A methionine on one of the β-strands marks the site studied here on single-stranded DNA-binding protein from Alphaproteobacteria. It lies among valines, an isoleucine and a leucine, with charged residues nearby. Every pose and effect on binding below came from computed models of the complex, and none was measured.

Target sequence: MQNVVFVGRLAADPQVTDDFGKAVFRLLENRGRDADGADRVVGVNCVSWAKGLNEKVIAPGLASGCEVMAIGAFVDNLYEAREGGQRAAKELVIRSLTVLDWASERSAGVPAAQAA

Starting minibinder, 87 residues: DLSREELLRAVERIFNTEIDPESYEYRVRPRYRPGSGSFEFIGDGEPDPFAMTIEFALFILMREDISPDALRIARKIARVLLRLLNQ

The two are predicted to dock like this:
């Protein structure tokens, strides 16, 4: 049994099916490389098949920029390429998700009175 | 902000208070293996996510070479744990 812990920020708002049976999102980790002004970012594609988590946490609460701790296992989905041979698509299947930081808490807000 | 050592003591206190070893059926225990750098889980089933969160925080905080970013993450995890315990 594999248990992976990945801490990262959502690259975009999650995509959740209407019946909440599937949620997908991508997490990014900035590794802090400054080779000529480019940050090195590691990304992980995540999938959740848990209707309760999807309906109660992911769909209503998660958005681009949220920092989360994801616990799950990688799945190597072996499939046959069009030209033959096997290929793998790697996804982190979520077992648990904990929100560490909400994106709205980090925005540099413009006061509404000043923006008018 | 708490130092690494103060955070470690706080999370250790949470583990000792909230995880009853006599009633805990599924446990996560971080175990560093030279050359692998991996966790090893002890128990017969899927670990409890609350226990895994505490043990992951301990794993981060016990490293002598902890990075500033890892310490920042451990601080956030500790805040979440304390908030959950105060509900």
């Amino acid at each position: 049994m594999q248990n992976v812990v990945f801490v990262g920020r959502l690259a975009a708002d999650p995509q959740v099916t209407d019946d909440f049976g599937k949620a997908v999102f991508r997490l990014l980790e900035n590794r802090g490389r400054d080779a000529d002004g480019a940050d090195r970012v590691v990304g992980v594609n995540c999938v959740s098949w848990a209707k309760g988590l999807n309906e109660k946490v992911i769909a209503p609460g998660l958005a681009s920029g949220c920092e989360v701790m994801a616990i799950g296992a990688f799945v190597d989905n072996l499939y046959e390429a069009r030209e033959g041979g096997q290929r793998a698509a790697k996804e982190l299947v979520i077992r648990s998700l904990t929100v560490l930081d909400w994106a709205s808490e980090r925005s540099a807000g413009v006061p509404a009175a000043q923006a008018a | 902000d708490l130092s690494r050592e103060e955070l470690l003591r706080a999370v250790e206190r949470i583990f000792n208070t909230e995880i009853d070893p006599e009633s805990y059926e599924y446990r996560v225990r971080p175990r560093y293996r030279p050359g692998s750098g991996s966790f090893e889980f002890i128990g017969d089933g899927e670990p409890d996510p609350f226990a895994m969160t505490i043990e992951f925080a301990l794993f981060i905080l016990m490293r002598e070479d902890i990075s500033p970013d890892a310490l920042r993450i451990a601080r956030k995890i500790a805040r979440v744990l304390l908030r959950l315990l105060n509900q």

The starting binder laid helix 2 over target Val5, Val7, Met69 and Ile71. Helix 3 reached target Val7, Met69 and Leu100, and formed salt bridges with Glu67 and Asp101. Each design was made from the running best and compared with it. Mutations always refer to the binder.

## Design 1

The mutations were p.Glu46Ala + p.Ile73Ala + p.Lys76Leu. Loop residue Glu46 had grazed target Met1. In helix 3, Ile73 had rested on target Val7, while Lys76 paired with target Glu67 and Asp101 and lay against Leu100. Predicted affinity was far lower, and no reliable pose emerged. Lost charge pairing and reduced nonpolar bulk were both plausible causes.

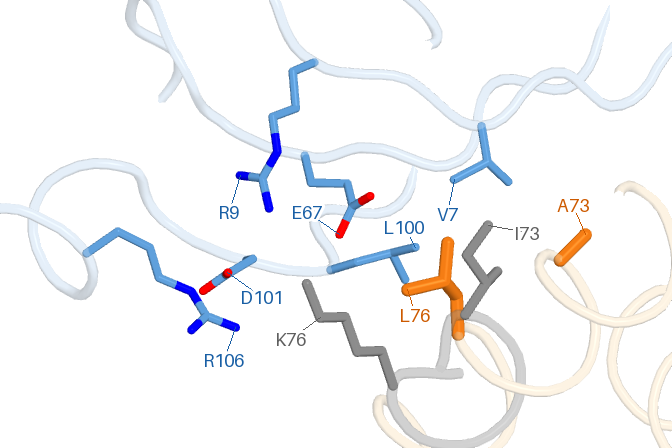
Binder p.Lys76Leu + p.Ile73Ala near target Val7, Glu67, Leu100 and Asp101, with old side chains gray, new ones orange and target residues blue. Each close-up shows one of several predicted models, with close polar atoms joined by dashes; the discussion ignores those that don't recur across predictions.

## Design 2

Next, p.Gly37Asn + p.Ser38Leu changed two loop residues that had no lasting hold on the target. The design was predicted to bind more tightly and became the running best. Asn37 hydrogen-bonded to the backbone of target Val7 and, through its own backbone, to Glu29. Leu38 settled against target Val4 and Phe74. The pair probably helped by extending the interface with both polar and hydrophobic contacts.

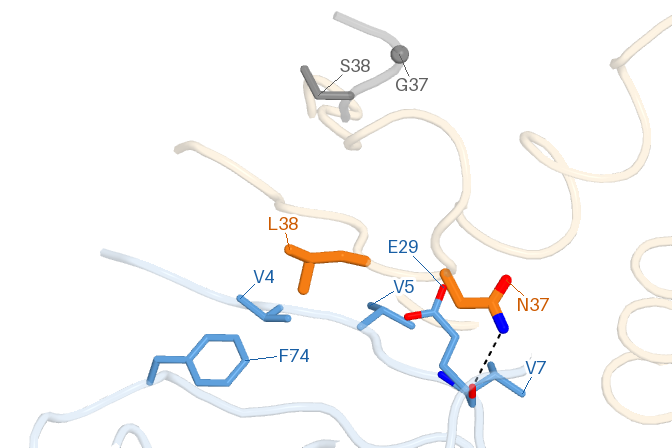
Binder p.Gly37Asn + p.Ser38Leu near target Val4, Val7, Glu29 and Phe74.

## Design 3

In p.Phe39Ser + p.Pro47Tyr + p.Met52Phe, strand 2 residue Phe39 had shared a backbone hydrogen bond with target Val5. Loop residue Pro47 had touched target Asn3 and Arg95, and Met52 in helix 2 had covered target Asn3 and Ile71. The set was computed to be strongly unfavorable, leaving the pose uncertain. The new rings may have crowded the interface, or serine may have weakened the strand.

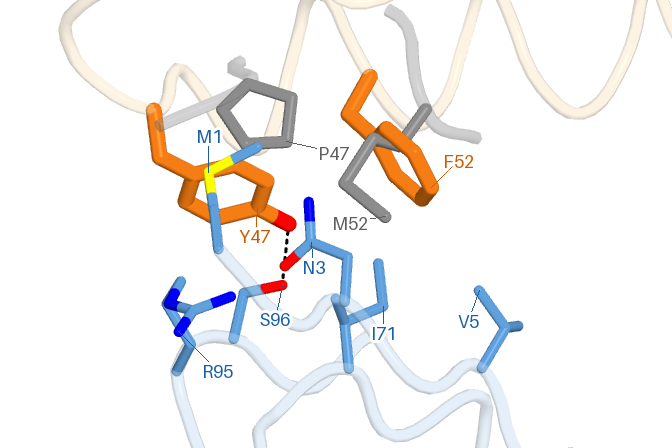
Binder p.Pro47Tyr + p.Met52Phe near target Asn3, Ile71 and Arg95.

## Design 4

The single mutation p.Phe41Asp replaced a strand 2 residue that lay on target Val5 and paired its backbone with Asn3. It was predicted to destabilize the complex. The pose shifted, Asp41 found no steady partner, and binder Asn37 let go of target Val7 and Glu29. A carboxylate was presumably a poor replacement for a ring against valine.

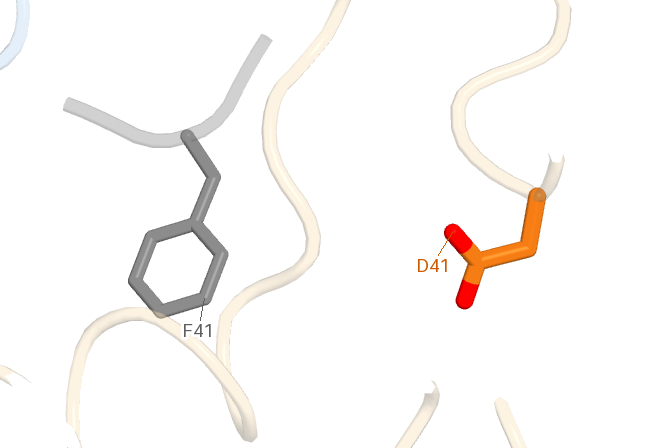
Binder position 41 with p.Phe41Asp.

## Design 5

With p.Asp48Ser, a loop aspartate that only brushed target Arg95 lost its charge. Predicted affinity was higher, making this the running best. Ser48 made no persistent contact, and binder Asn37 traded its contacts with target Val7 and Glu29 for one with target Arg31. These changes did not readily explain the gain.

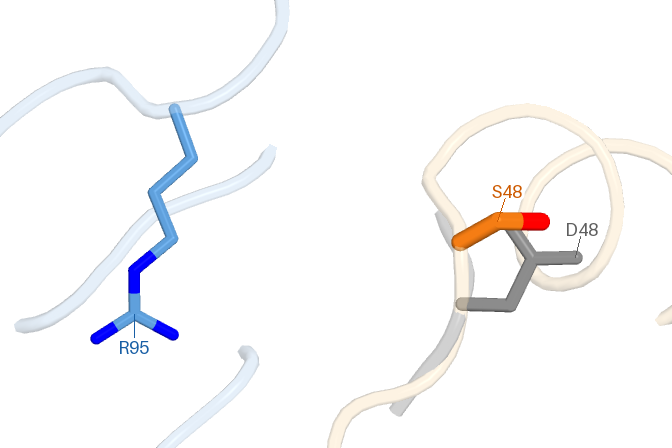
Binder p.Asp48Ser near target Arg95.

## Design 6

This design combined p.Phe39Val + p.Phe56Gln + p.Gln87Ala. Phe39 had lain along target Val5, Phe56 in helix 2 had covered target Val5, Val7 and Met69, and terminal Gln87 had been free. The binder was predicted to bind far more weakly and could not be placed reliably. Putting a polar amide on that hydrophobic patch was the likeliest cause.

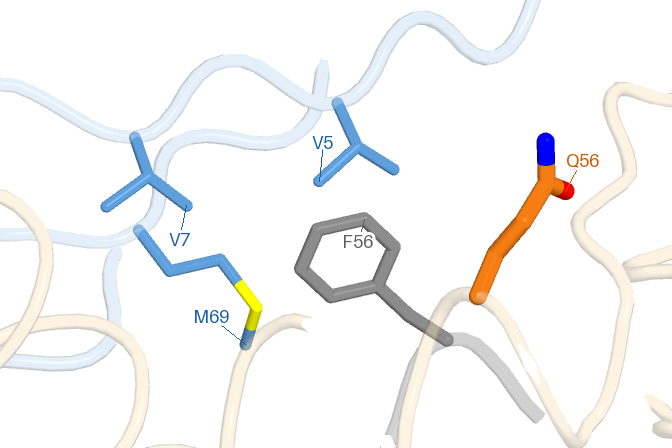
Binder p.Phe56Gln near target Val5, Val7 and Met69.

## Design 7

Valine at 39 returned in p.Arg33Glu + p.Phe39Val + p.Ile66Leu. Phe39 had contacted target Val5, whereas loop residues Arg33 and Ile66 had no regular partners. The combination was predicted to stabilize the complex and was carried forward. Glu33 formed salt bridges with target Arg31 and Arg40, Val39 kept the backbone bond and packing with Val5, and Leu66 stayed clear. Binder Ser36 and Asn37 also hydrogen-bonded to target Glu29. Reversing the charge beside the target arginines probably contributed, though it was not tested alone.

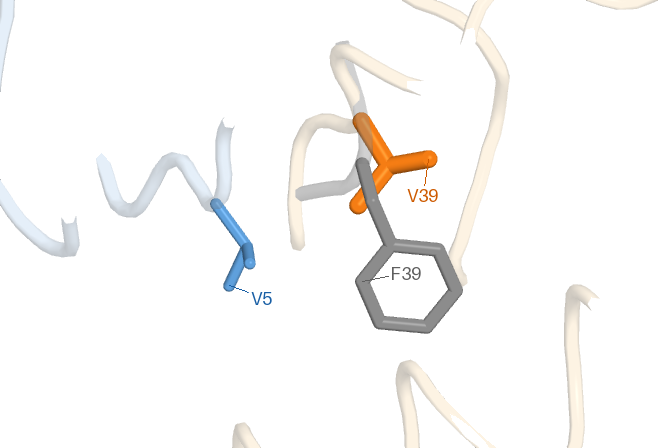
Binder p.Phe39Val near target Val5.

## Design 8

In helix 3, p.Ile77Val shortened a side chain resting on target Met69 and Leu100. Predicted affinity was much lower, with no dependable pose. Thinner hydrophobic packing may have mattered in this sequence background, although the effect was large for one methyl group.

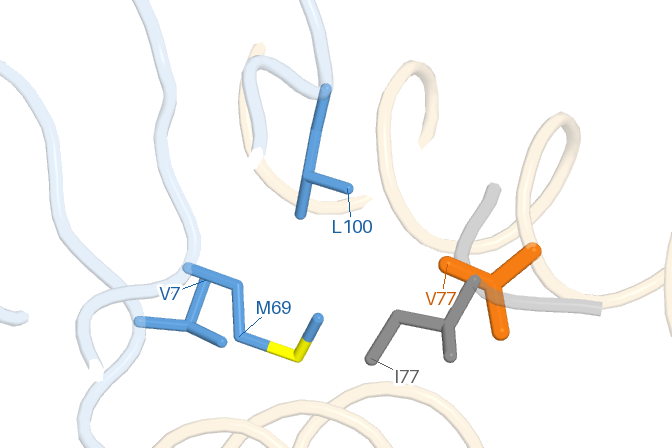
Binder p.Ile77Val near target Val7, Met69 and Leu100.

## Design 9

The mutation p.Phe56Leu put a branched aliphatic chain in place of the ring over target Val5, Val7 and Met69. It was computed to be highly unfavorable, and the binder's placement became uncertain. Leucine is nonpolar but smaller, and probably covered too little of the patch.

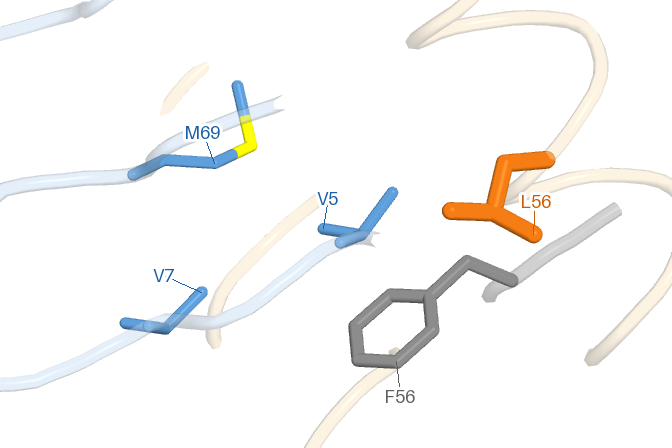
Binder p.Phe56Leu near target Val5, Val7 and Met69.

## Design 10

Before p.Tyr32Phe + p.Phe41His + p.Pro49Asp, loop residue Tyr32 had skimmed target Val44, and Phe41 had sat on target Asn3 and Val5. Pro49, in helix 2, had leaned on target Arg95 and Ser96. The trio was predicted to destabilize the complex severely and gave no convincing pose. Greater polarity at 41 or 49 could have been responsible.

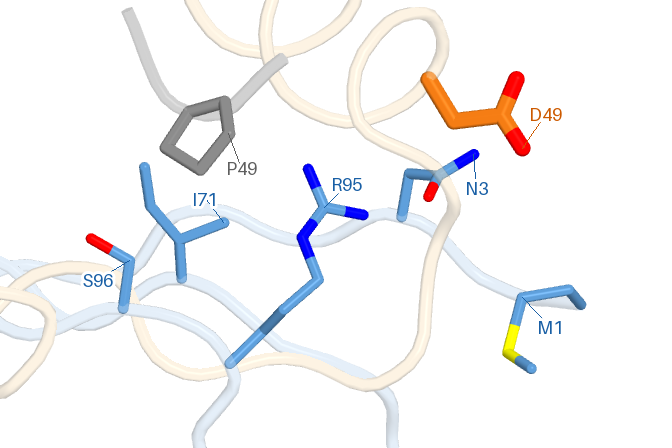
Binder p.Pro49Asp near target Arg95 and Ser96.

## Design 11

With p.Phe56Met, a flexible sulfur-containing chain replaced the ring on target Val5, Val7 and Met69. Predicted affinity was again far lower, and no pose could be trusted. Together with leucine and glutamine, this suggested that the patch needed the broad, rigid face of an aromatic ring.

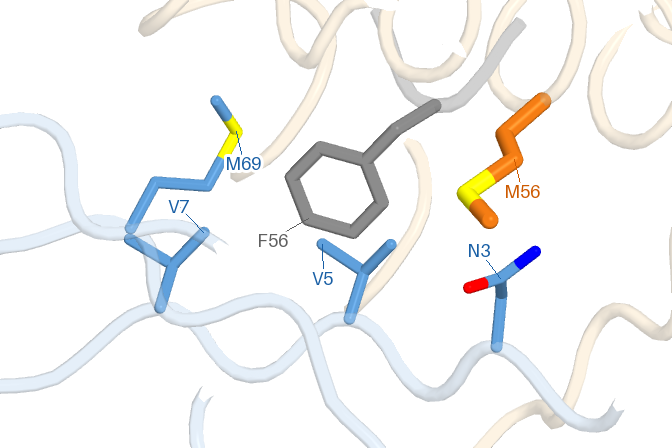
Binder p.Phe56Met near target Val5, Val7 and Met69.

## Design 12

In p.Tyr24Arg + p.Ile42Lys + p.Ile77Val, neither Tyr24 in a loop nor Ile42 in strand 2 had engaged the target, while Ile77 had touched target Met69 and Leu100. This design was predicted to bind more tightly and took over as the running best. Val77 retained only Met69, and Arg24 and Lys42 made no stable contacts. Since valine alone had fared much worse, the other mutations apparently compensated, in a way the contacts did not reveal.

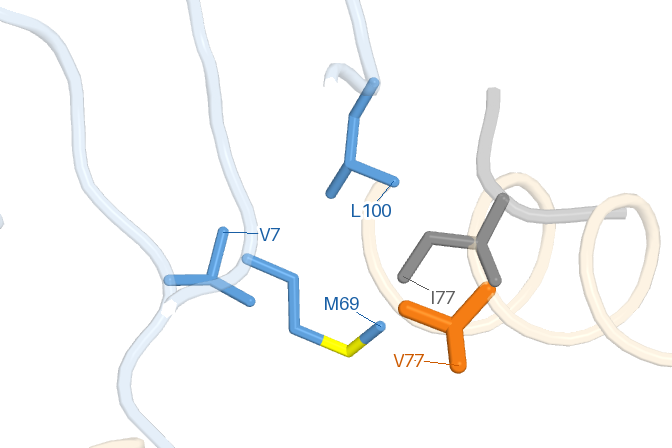
Binder p.Ile77Val near target Val7, Met69 and Leu100.

## Design 13

The set p.Glu40Val + p.Gly45Glu + p.Pro49Leu followed. Glu40 in strand 2 had hydrogen-bonded to target Gln2 and touched Val4, loop residue Gly45 had grazed target Met1, and Pro49 had rested on target Ser96. The result was computed to be very unfavorable. Val40 kept only Val4, Glu45 had no partner, and Leu49 scarcely reached target Ile71 and Ser96. Binder Glu33 also lost its salt bridge to target Arg40. The missing polar bonds and looser fit probably shared the cost.

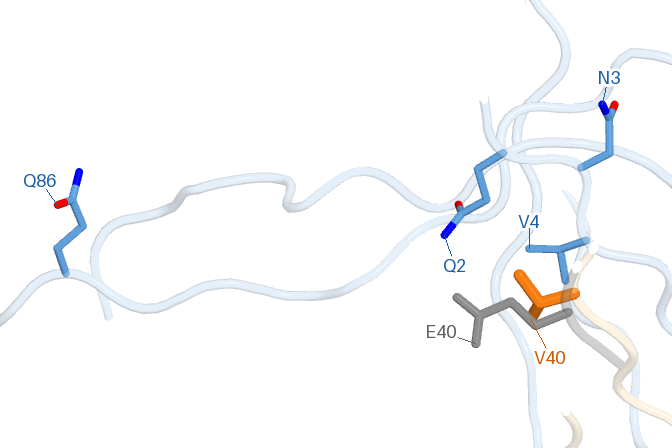
Binder p.Glu40Val near target Gln2 and Val4.

## Design 14

On helix 2, p.Glu55Val altered a residue with no sustained target contact. The variant was predicted to bind more weakly. Val55 also stayed off the target, but the bridge from binder Glu33 to target Arg40 disappeared. Valine's low helix propensity may have had an indirect effect.

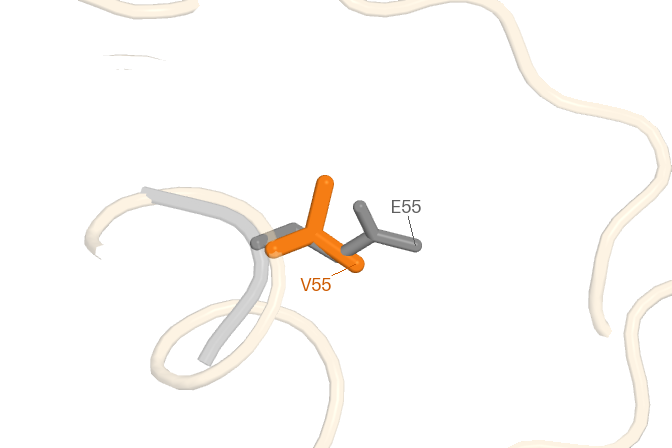
Binder position 55 with p.Glu55Val.

## Design 15

The pair p.Pro49Leu + p.Met62Glu changed the proline against target Ser96 and a helix 2 methionine that had no steady partner. Predicted affinity was sharply lower. Leu49 lay on target Ile71 instead, and Glu62 remained unengaged. Binder Glu33 and Gly35 lost their bonds to target Arg40 and Arg31, respectively. The new leucine contact apparently could not offset these losses.

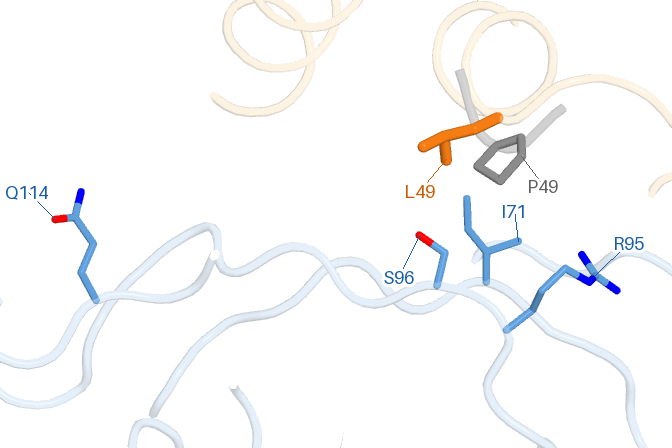
Binder p.Pro49Leu near target Ile71 and Ser96.

## Design 16

Here the mutations were p.Val39Leu + p.Glu46Asp + p.Met52Gln. Val39 had paired its backbone with target Val5, Glu46 had brushed target Met1, and Met52 had nestled among target Asn3, Val5 and Ile71. They were predicted to destabilize the complex greatly, and the pose was unresolved. A polar glutamine beside valine and isoleucine was the main suspect.

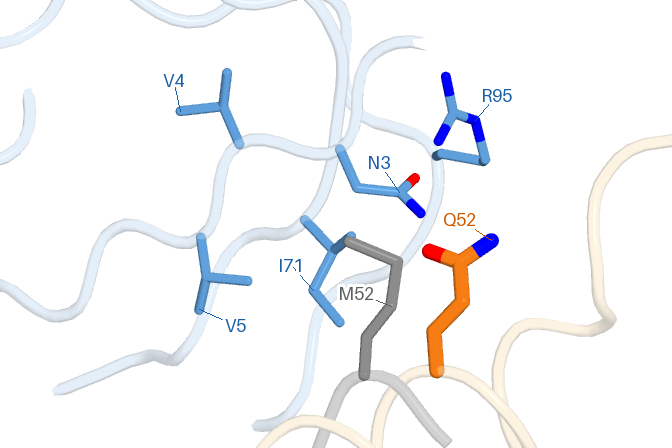
Binder p.Met52Gln near target Asn3, Val5 and Ile71.

## Design 17

In p.Asp20Thr + p.Pro49Leu, loop residue Asp20 had been out of contact and Pro49 had sat on target Ser96. Predicted affinity was lower. Thr20 found no partner, Leu49 only skimmed target Ile71 and Ser96, and binder Glu33 again lost target Arg40. Every design with Leu49 had fallen behind, suggesting that compact proline fitted better, although leucine was never tested alone.

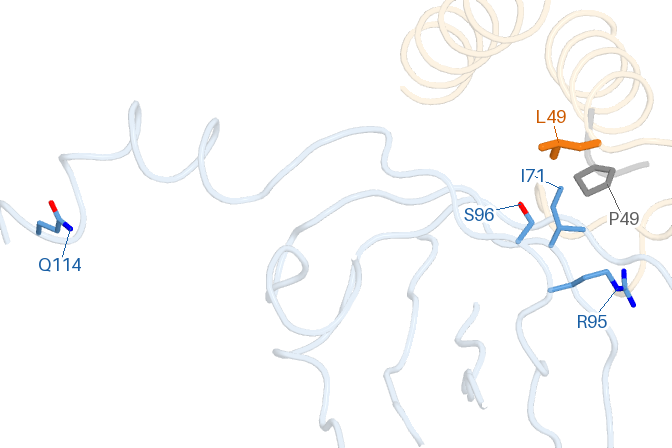
Binder p.Pro49Leu near target Ile71, Arg95 and Ser96.

## Overall result

Design 12 was the best overall, with a confidently modelled interface and a predicted affinity far higher than at the start. It accumulated the mutations of designs 2, 5, 7 and 12.

Final sequence: DLSREELLRAVERIFNTEIDPESREYRVRPRYEPGSNLVEFKGDGEPSPFAMTIEFALFILMREDLSPDALRIARKVARVLLRLLNQ

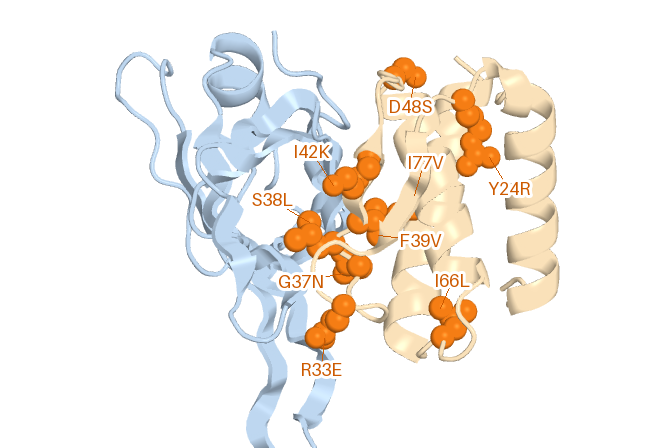
The final complex, with the target pale blue, the binder pale orange and the changed side chains as orange spheres.

The predictions favored hydrophobic cover over target Val5, Val7, Met69 and Ile71. Binder Phe56 had the clearest support, alongside Phe41, Met52 and Ile73, while valine at 77 was tolerated only with accompanying mutations. Binder positions 39 and 41 paired their backbones with target Val5 and Asn3, and Pro49 fitted against Ser96.

At the edges, the favored designs placed binder Leu38 on target Val4 and Phe74, polar Asn37 by Val7 and Glu29, and acidic Glu33 by Arg31 and Arg40. They kept binder Glu40 beside target Gln2 and basic Lys76 near Glu67 and Asp101. The predictions argued against losing the ring at 56, aspartate at 41 and valine at 55 and, less certainly, against replacing Pro49 or Met52.